# Stepwise mutation of a minibinder against dinitrogenase iron-molybdenum cofactor biosynthesis protein

Target, dinitrogenase iron-molybdenum cofactor biosynthesis protein: MKLAIAKQGETVSEHFGQCEGFMLFVIEGGEIKSEEFVESPEHKPGVIPEFLASVGVTDVIAGGMGGGAVNIFNSKGINVFTGISGPIRAVAEEFAKGNIESSGSICSHTHSH

Starting minibinder: NNQQQQEFQQIQFYFNQGQRLYREWLERERRTGRSDPRLDRQINETMYELMYAEPAARARRLLERLQRLLRLAQ

Here is the predicted structure of the unmutated complex.
Amino acid sequence: MKLAIAKQGETVSEHFGQCEGFMLFVIEGGEIKSEEFVESPEHKPGVIPEFLASVGVTDVIAGGMGGGAVNIFNSKGINVFTGISGPIRAVAEEFAKGNIESSGSICSHTHSH
Amino acid sequence: NNQQQQEFQQIQFYFNQGQRLYREWLERERRTGRSDPRLDRQINETMYELMYAEPAARARRLLERLQRLLRLAQ
């Protein structure tokens, strides 16, 4: 599987649409096999879901994501996990162990703009 | 909770309206061959923000901004 974590600094981005880019992890047999940062692509509708699908991403983690985007990722067969915080590598390791669960399919984070 | 579900539904409602208007705008530009690169960028960026928007109040303001930009693009 290939996991994308929305990155802001050294932690999971609280707002998916405002992230710097994505830390991509290839995970096999519960182990991280590679790690790569890719910058966020152009800010046009649909570009990020299409890009992540094109590089084989199967799962996305962020602190929060609006419902419109969640539906688009799901339509491309990409699972979305929200309500997640913490250092990116630690979160990826917990995901590889099967220990990451979304707090819900509804955007439930409380960070305001 | 129920309040969070209602907010999610409101965000989706605003997004769906914006998506419809955005697709109509793309078709109009394809059909007419007209473009304004500066206005095009503002429309694309507003729709991008709306796609990921939370909370519902922000999604509503972004939809209203999109509508205004699209009137300028006519």

All structures and binding outcomes described here were computed, and none was measured.

## Step 1: Q4M

Q4M, in the binder's first helix, left predicted binding about the same. Q4 had no steady contact with the target, and methionine only grazed target I106, probably too lightly for its hydrophobic side chain to matter. The starting sequence remained the working design.

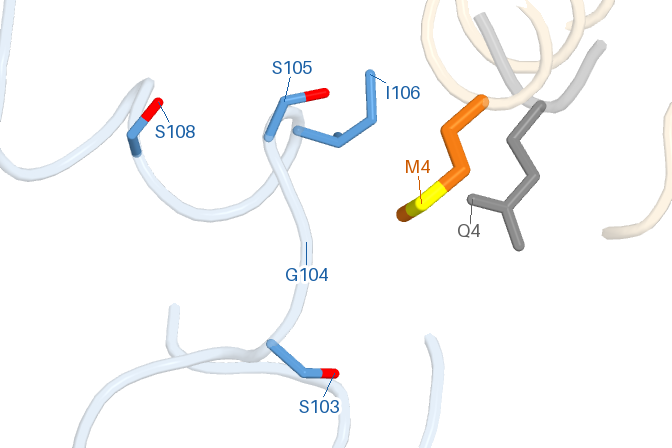
Q4M near target S105 and I106, with the old side chain in gray, the new one in orange and target residues in blue. In every panel, a dashed line is a polar contact in that particular model; the description keeps to bonds found in a majority of the models.

## Step 2: E45S

Predicted affinity was essentially unchanged by E45S, in the second helix. The glutamate had brushed target H43, whereas the shorter serine made no lasting contact, suggesting that the acid contributed little beside that histidine. The mutation was not kept.

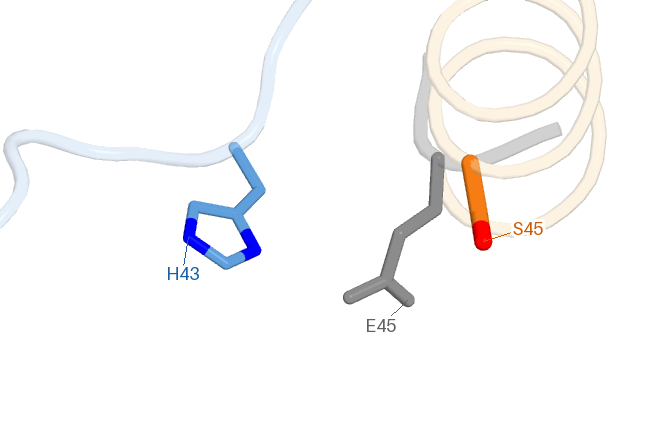
E45S with target H43.

## Step 3: F8W+F15L

Together, F8W+F15L in the first helix were predicted to impair binding, and they were discarded. Binder F8 had rested on target G67, and binder F15 on target G68 and I72. Glycine leaves the backbone exposed, offering a surface for a flat ring. The variant could not be placed reliably on the target. Tryptophan may have been too bulky or leucine too small, but their effects could not be separated.

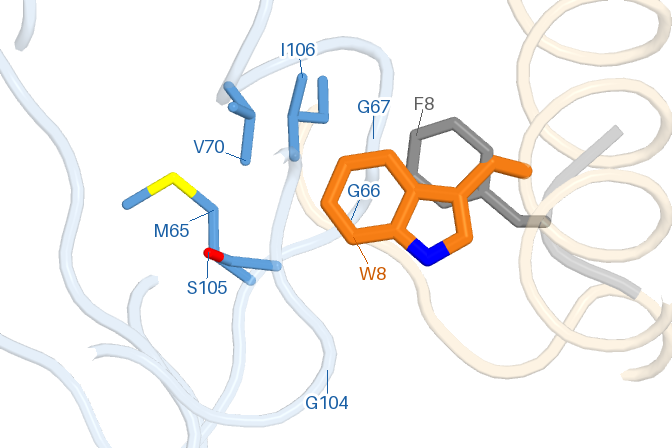
F8W with target G66, G67, V70 and I106.

## Step 4: F8M

With F8M alone, the design was about as likely to bind as before, by the model. The ring's contact with target G67 gave way to a faint touch between methionine and target I106. An aromatic side chain therefore seemed dispensable here, although the working design retained F8.

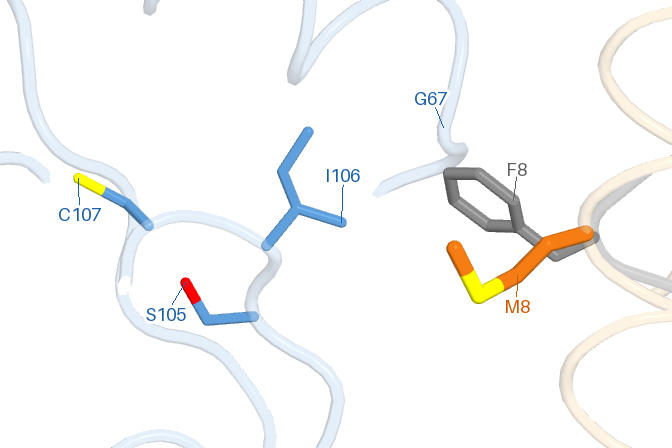
F8M with target G67 and I106.

## Step 5: Q5G

Q5G, in the first helix, made no appreciable difference to predicted binding and was not adopted. Neither residue engaged the target steadily. Elsewhere, binder Q12 gained a hydrogen bond to the backbone of target G68. That bond may have been worth little, or may have been offset by glycine's tendency to loosen a helix.

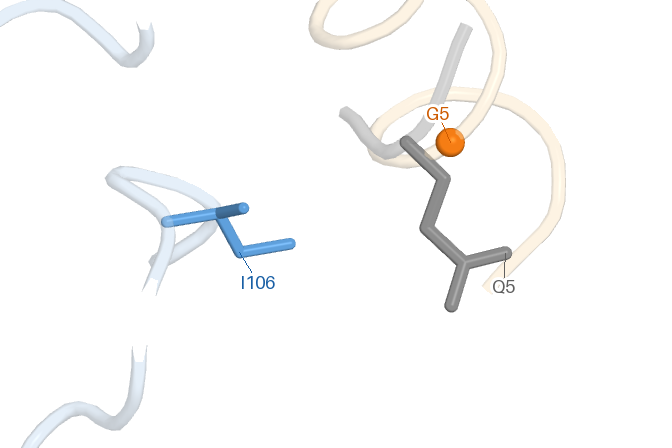
Q5G with target I106.

## Step 6: F8A+Y48K

Predicted binding was weaker with F8A+Y48K, which altered the first and second helices. Binder Y48 had hydrogen-bonded to the backbone of target G17 and lain against target G17, H43, K44 and I48, while binder F8 had covered target G67. The variant had no dependable binding geometry and was dropped. Lysine would lose the ring and hydroxyl and bring positive charge near target K44, but the truncation to alanine could also have been responsible.

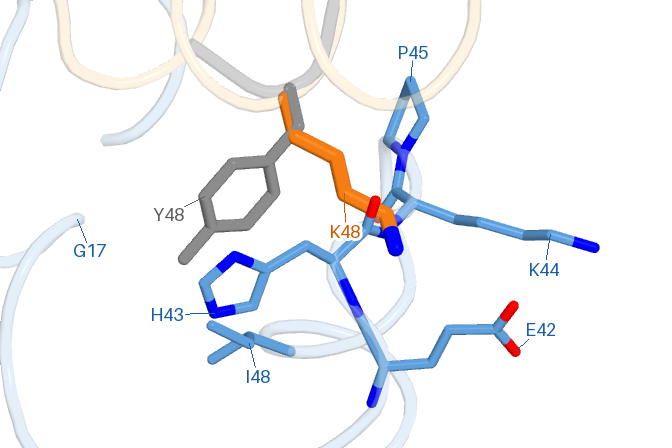
Y48K, laid onto the earlier design's pose, with target G17, H43, K44 and I48.

## Step 7: Y52M

Y52M, at the end of the second helix, was predicted to diminish binding. The tyrosine had nestled against target F16, G17 and A69, and with methionine the binder's placement became uncertain. A flexible chain was apparently a poor substitute for a broad ring beside the target's phenylalanine and glycine. Y52 was retained.

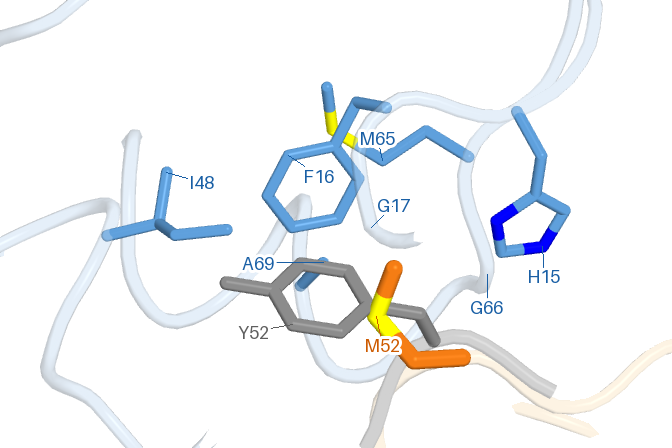
Y52M with target F16, G17 and A69.

## Step 8: R58Q

Predicted affinity held level with R58Q, in the third helix. Neither arginine nor glutamine made a persistent target contact, consistent with a position where charge mattered little to the interface. The working design stayed as it was.

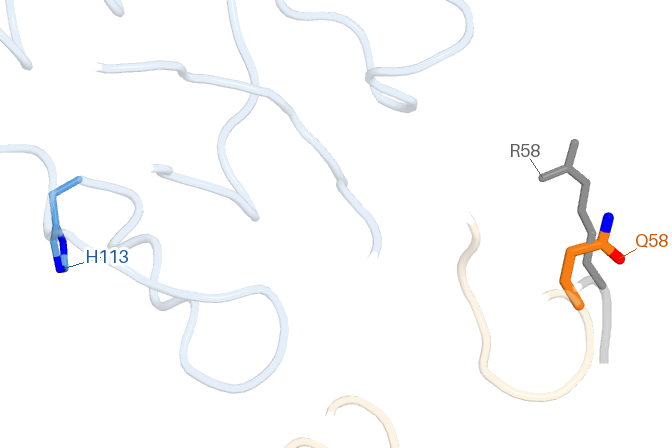
R58Q with target H113.

## Step 9: Q12Y

Q12Y, in the first helix, made the design less likely to bind, by the model, and was rejected. Q12 had only skimmed target G67, G68 and N71, yet the tyrosine variant found no well-defined position on the target. One possible reason was a lack of room for a rigid ring so close to the target helix.

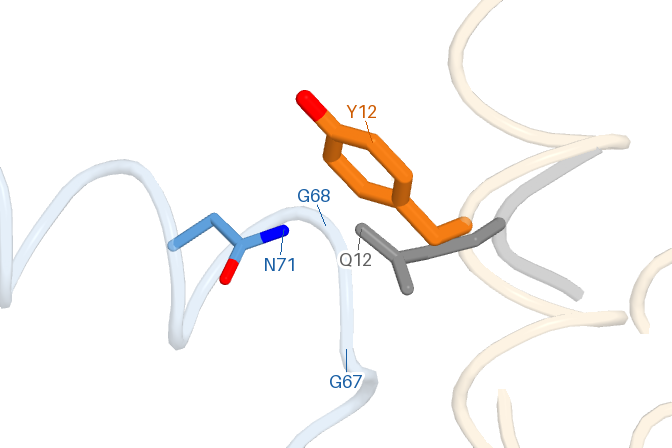
Q12Y with target G67, G68 and N71.

## Step 10: M51I

M51I, in the second helix, was predicted to boost binding greatly. Methionine had contacted target P45, G46, P49, A69 and I72. Isoleucine gave up target G46 and P49 but kept the rest, along with the backbone-to-backbone hydrogen bond to target A69. Binder Q12 also settled against target N71.

The gain thus came with a narrower reach. Compact, branched isoleucine may have fitted this nonpolar patch more snugly, with less flexibility to lose on binding. M51I entered the working design.

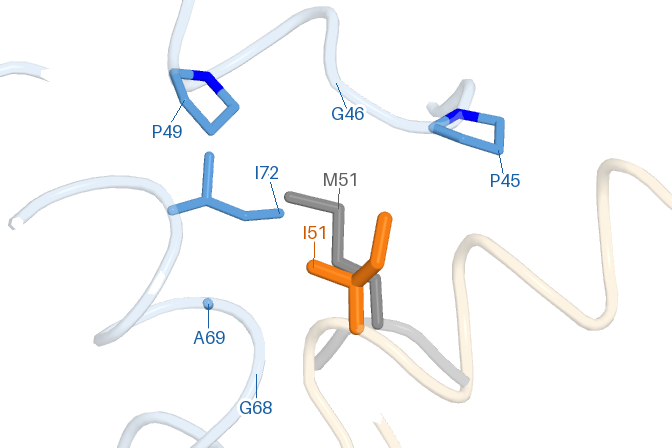
M51I with target P45, G46, P49, A69 and I72.

## Step 11: N16Q

Adding N16Q, in the first helix, left predicted binding similar to that of the new working design. Both amides made only glancing contact with target N71, so the extra methylene appeared to add nothing useful. The working design kept N16.

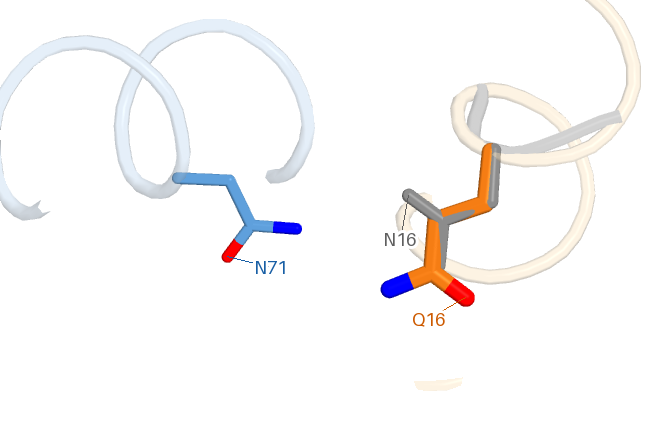
N16Q with target N71.

## Step 12: Y22E+I51G

Predicted affinity was far lower with Y22E+I51G, and the pair was discarded. Binder Y22, in the first helix, had leaned on target P45, which binder I51 also contacted along with target A69 and I72. No reliable complex emerged for the variant. Glutamate replaced a ring suited to proline with a charge, while glycine removed a hydrophobic side chain and may have weakened the second helix. Either or both could have caused the loss.

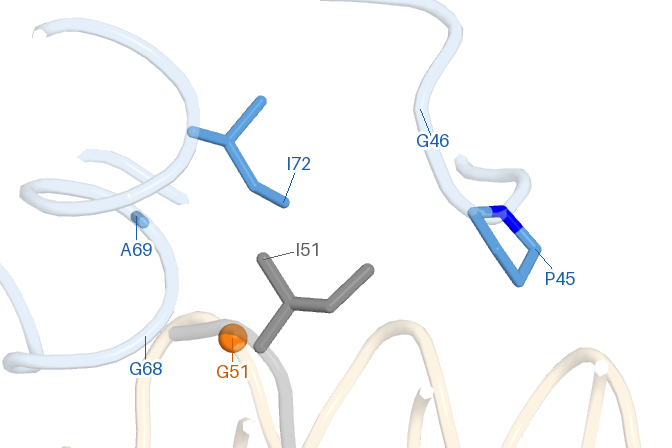
I51G, laid onto the earlier design's pose, with target P45, A69 and I72.

## Step 13: Y22S+A53E

Y22S+A53E was predicted to impair binding severely and was not kept. Serine removed the ring that had met target P45. Binder A53, in the loop after the second helix, had lightly touched target G66 and G67, where a larger, charged residue might fit poorly. The variant's placement was unresolved. Both steps that replaced Y22 fared much worse, hinting that its ring mattered, but neither changed it alone.

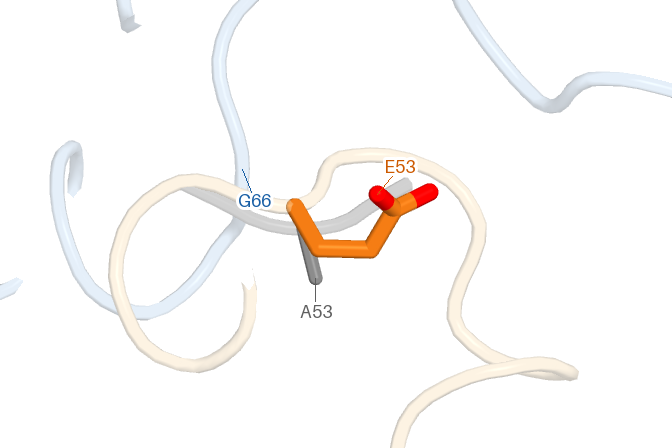
A53E with target G66.

## Step 14: N44S

N44S, in the second helix, had little effect on predicted affinity. Asparagine had grazed target P45, and serine grazed target K44 and P45. Exchanging small polar residues at this margin of the interface seemed inconsequential, and N44 stayed.

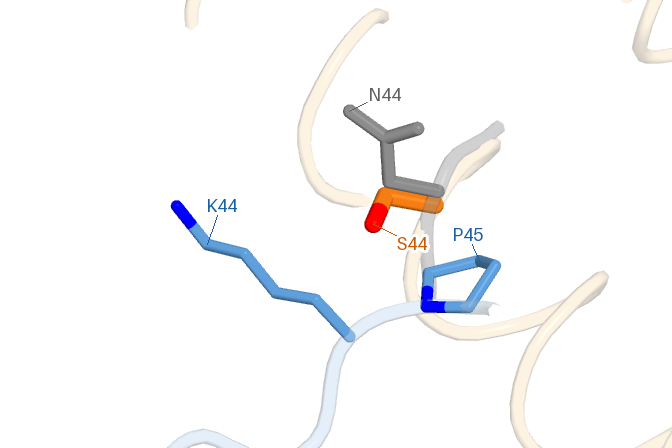
N44S with target K44 and P45.

## Step 15: I11E

Predicted binding was stronger with I11E, in the first helix. Isoleucine had only brushed target G66, G67 and G68, whereas glutamate hydrogen-bonded to the backbone of target G67. That residue begins a helix, where free backbone NH groups generally welcome a carboxylate, a plausible reason for the gain. Hydrogen bonds also appeared from binder Y48 to target H43 and from binder E54 to target H15, the latter seen earlier in the starting design. I11E joined M51I in the working design.

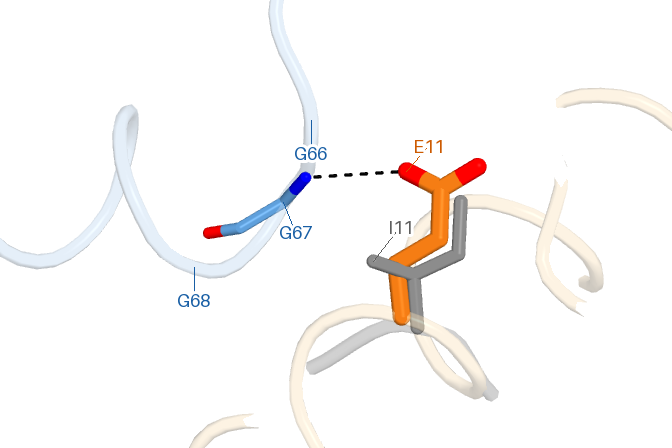
I11E with target G66, G67 and G68.

## Step 16: F8L+N16Q

F8L+N16Q, both in the first helix, were predicted to improve binding and were carried forward. In the preceding working design, binder F8 had lain against target G67 and V70, and leucine kept only the G67 contact. Binder position 16 remained at the fringe of target N71. The neutral result for N16Q in step 11 pointed toward leucine, but F8L was never tried alone and the background had since changed. The contacts did not explain the gain.

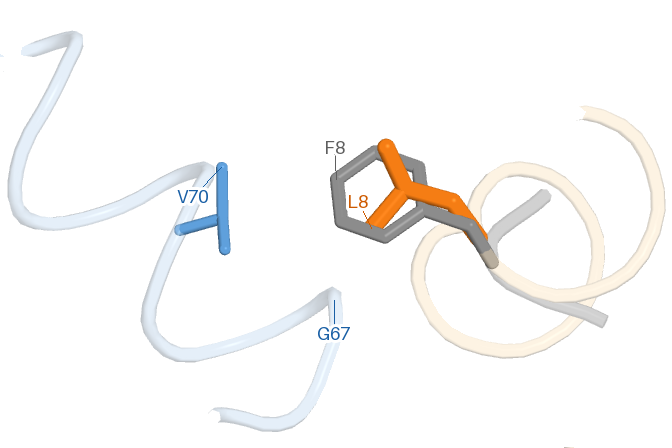
F8L with target G67 and V70.

## Step 17: Q16N+N44E

With Q16N+N44E, predicted affinity was comparable to that of the working design, which was left unchanged. The restored asparagine touched target N71 as faintly as glutamine had. Binder E44 skimmed target K44 as well as P45, but formed no steady salt bridge with the lysine. Unless their effects cancelled, neither mutation mattered much.

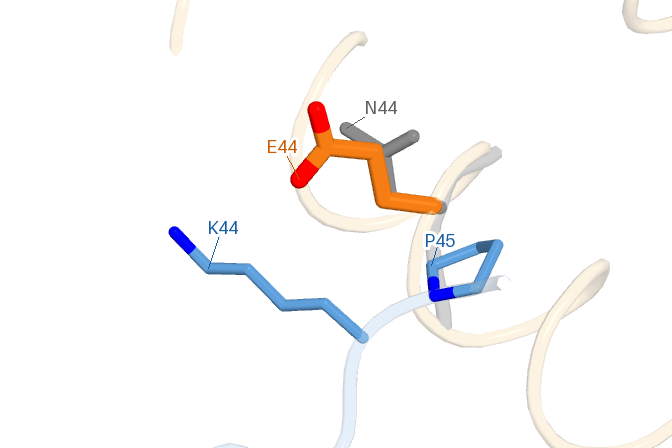
N44E with target K44 and P45.

## Step 18: N44D

N44D left the design about equally likely to bind, by the model, and was not adopted. Aspartate, like the similarly shaped asparagine, made only slight contact with target P45. As with glutamate, a negative charge at binder position 44 brought no evident benefit.

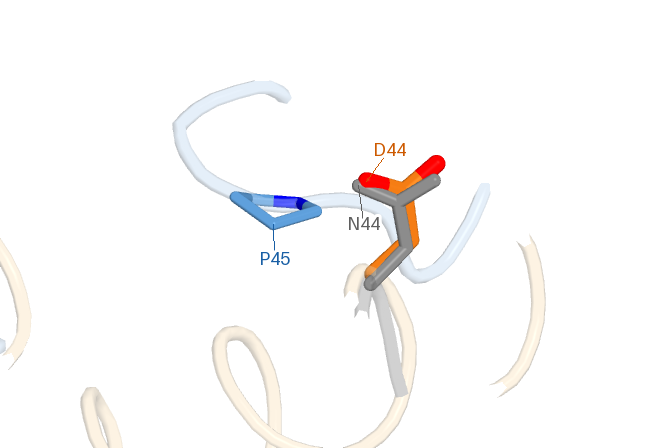
N44D with target P45.

## Final design: F8L+I11E+N16Q+M51I

The best design overall was the working design from step 16: NNQQQQELQQEQFYFQQGQRLYREWLERERRTGRSDPRLDRQINETMYELIYAEPAARARRLLERLQRLLRLAQ

Its predicted binding was far stronger than that of the starting design, and its interface was modelled with confidence. Binder Q12 now rested on target G67, and binder Y52 made a backbone-to-backbone hydrogen bond with target G66. Binder E54 lay against target G64 and M65 and hydrogen-bonded to the M65 backbone. The hydrogen bonds to target H15 and H43 seen in step 15 were no longer evident.

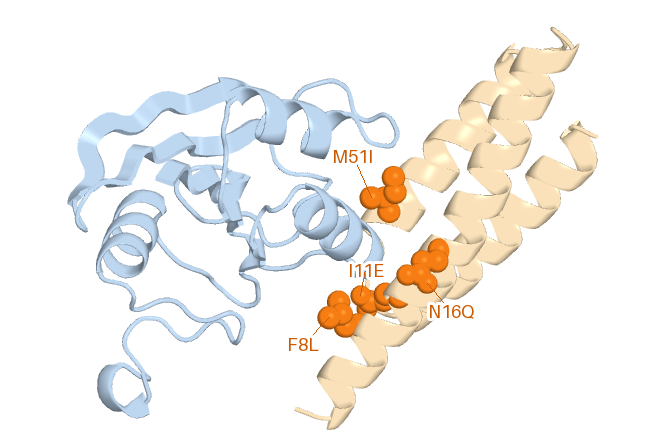
The final complex, with the target in pale blue, the binder in pale orange and the side chains changed by F8L+I11E+N16Q+M51I as orange spheres.

## What the predictions favored against this target

The predictions favored close nonpolar contact with target P45, A69 and I72. Isoleucine at binder position 51 served this patch much better than methionine, with binder Y22 and M47 also meeting target P45 and binder F15 covering target G68 and I72. Around target G17, the interface rested on binder Y48 and Y52. The case for a ring was most direct at position 52, since binder F15, Y22 and Y48 were replaced only in pairs of mutations.

At the glycine-rich start of the target helix, the predictions favored glutamate at binder position 11, hydrogen-bonded to the backbone of target G67. A medium-sized hydrophobic residue sufficed at binder position 8, with leucine in the best design, and glutamine was preferred to tyrosine at position 12.

The substitutions tried at binder positions 4, 5, 44, 45 and 58, and at 16 alone, changed predicted binding little. The changes to avoid, by the model, were a bulky ring at binder position 12, loss of the ring at 52 and, less certainly, loss of the rings at 15, 22 and 48 or of the side chain at 51.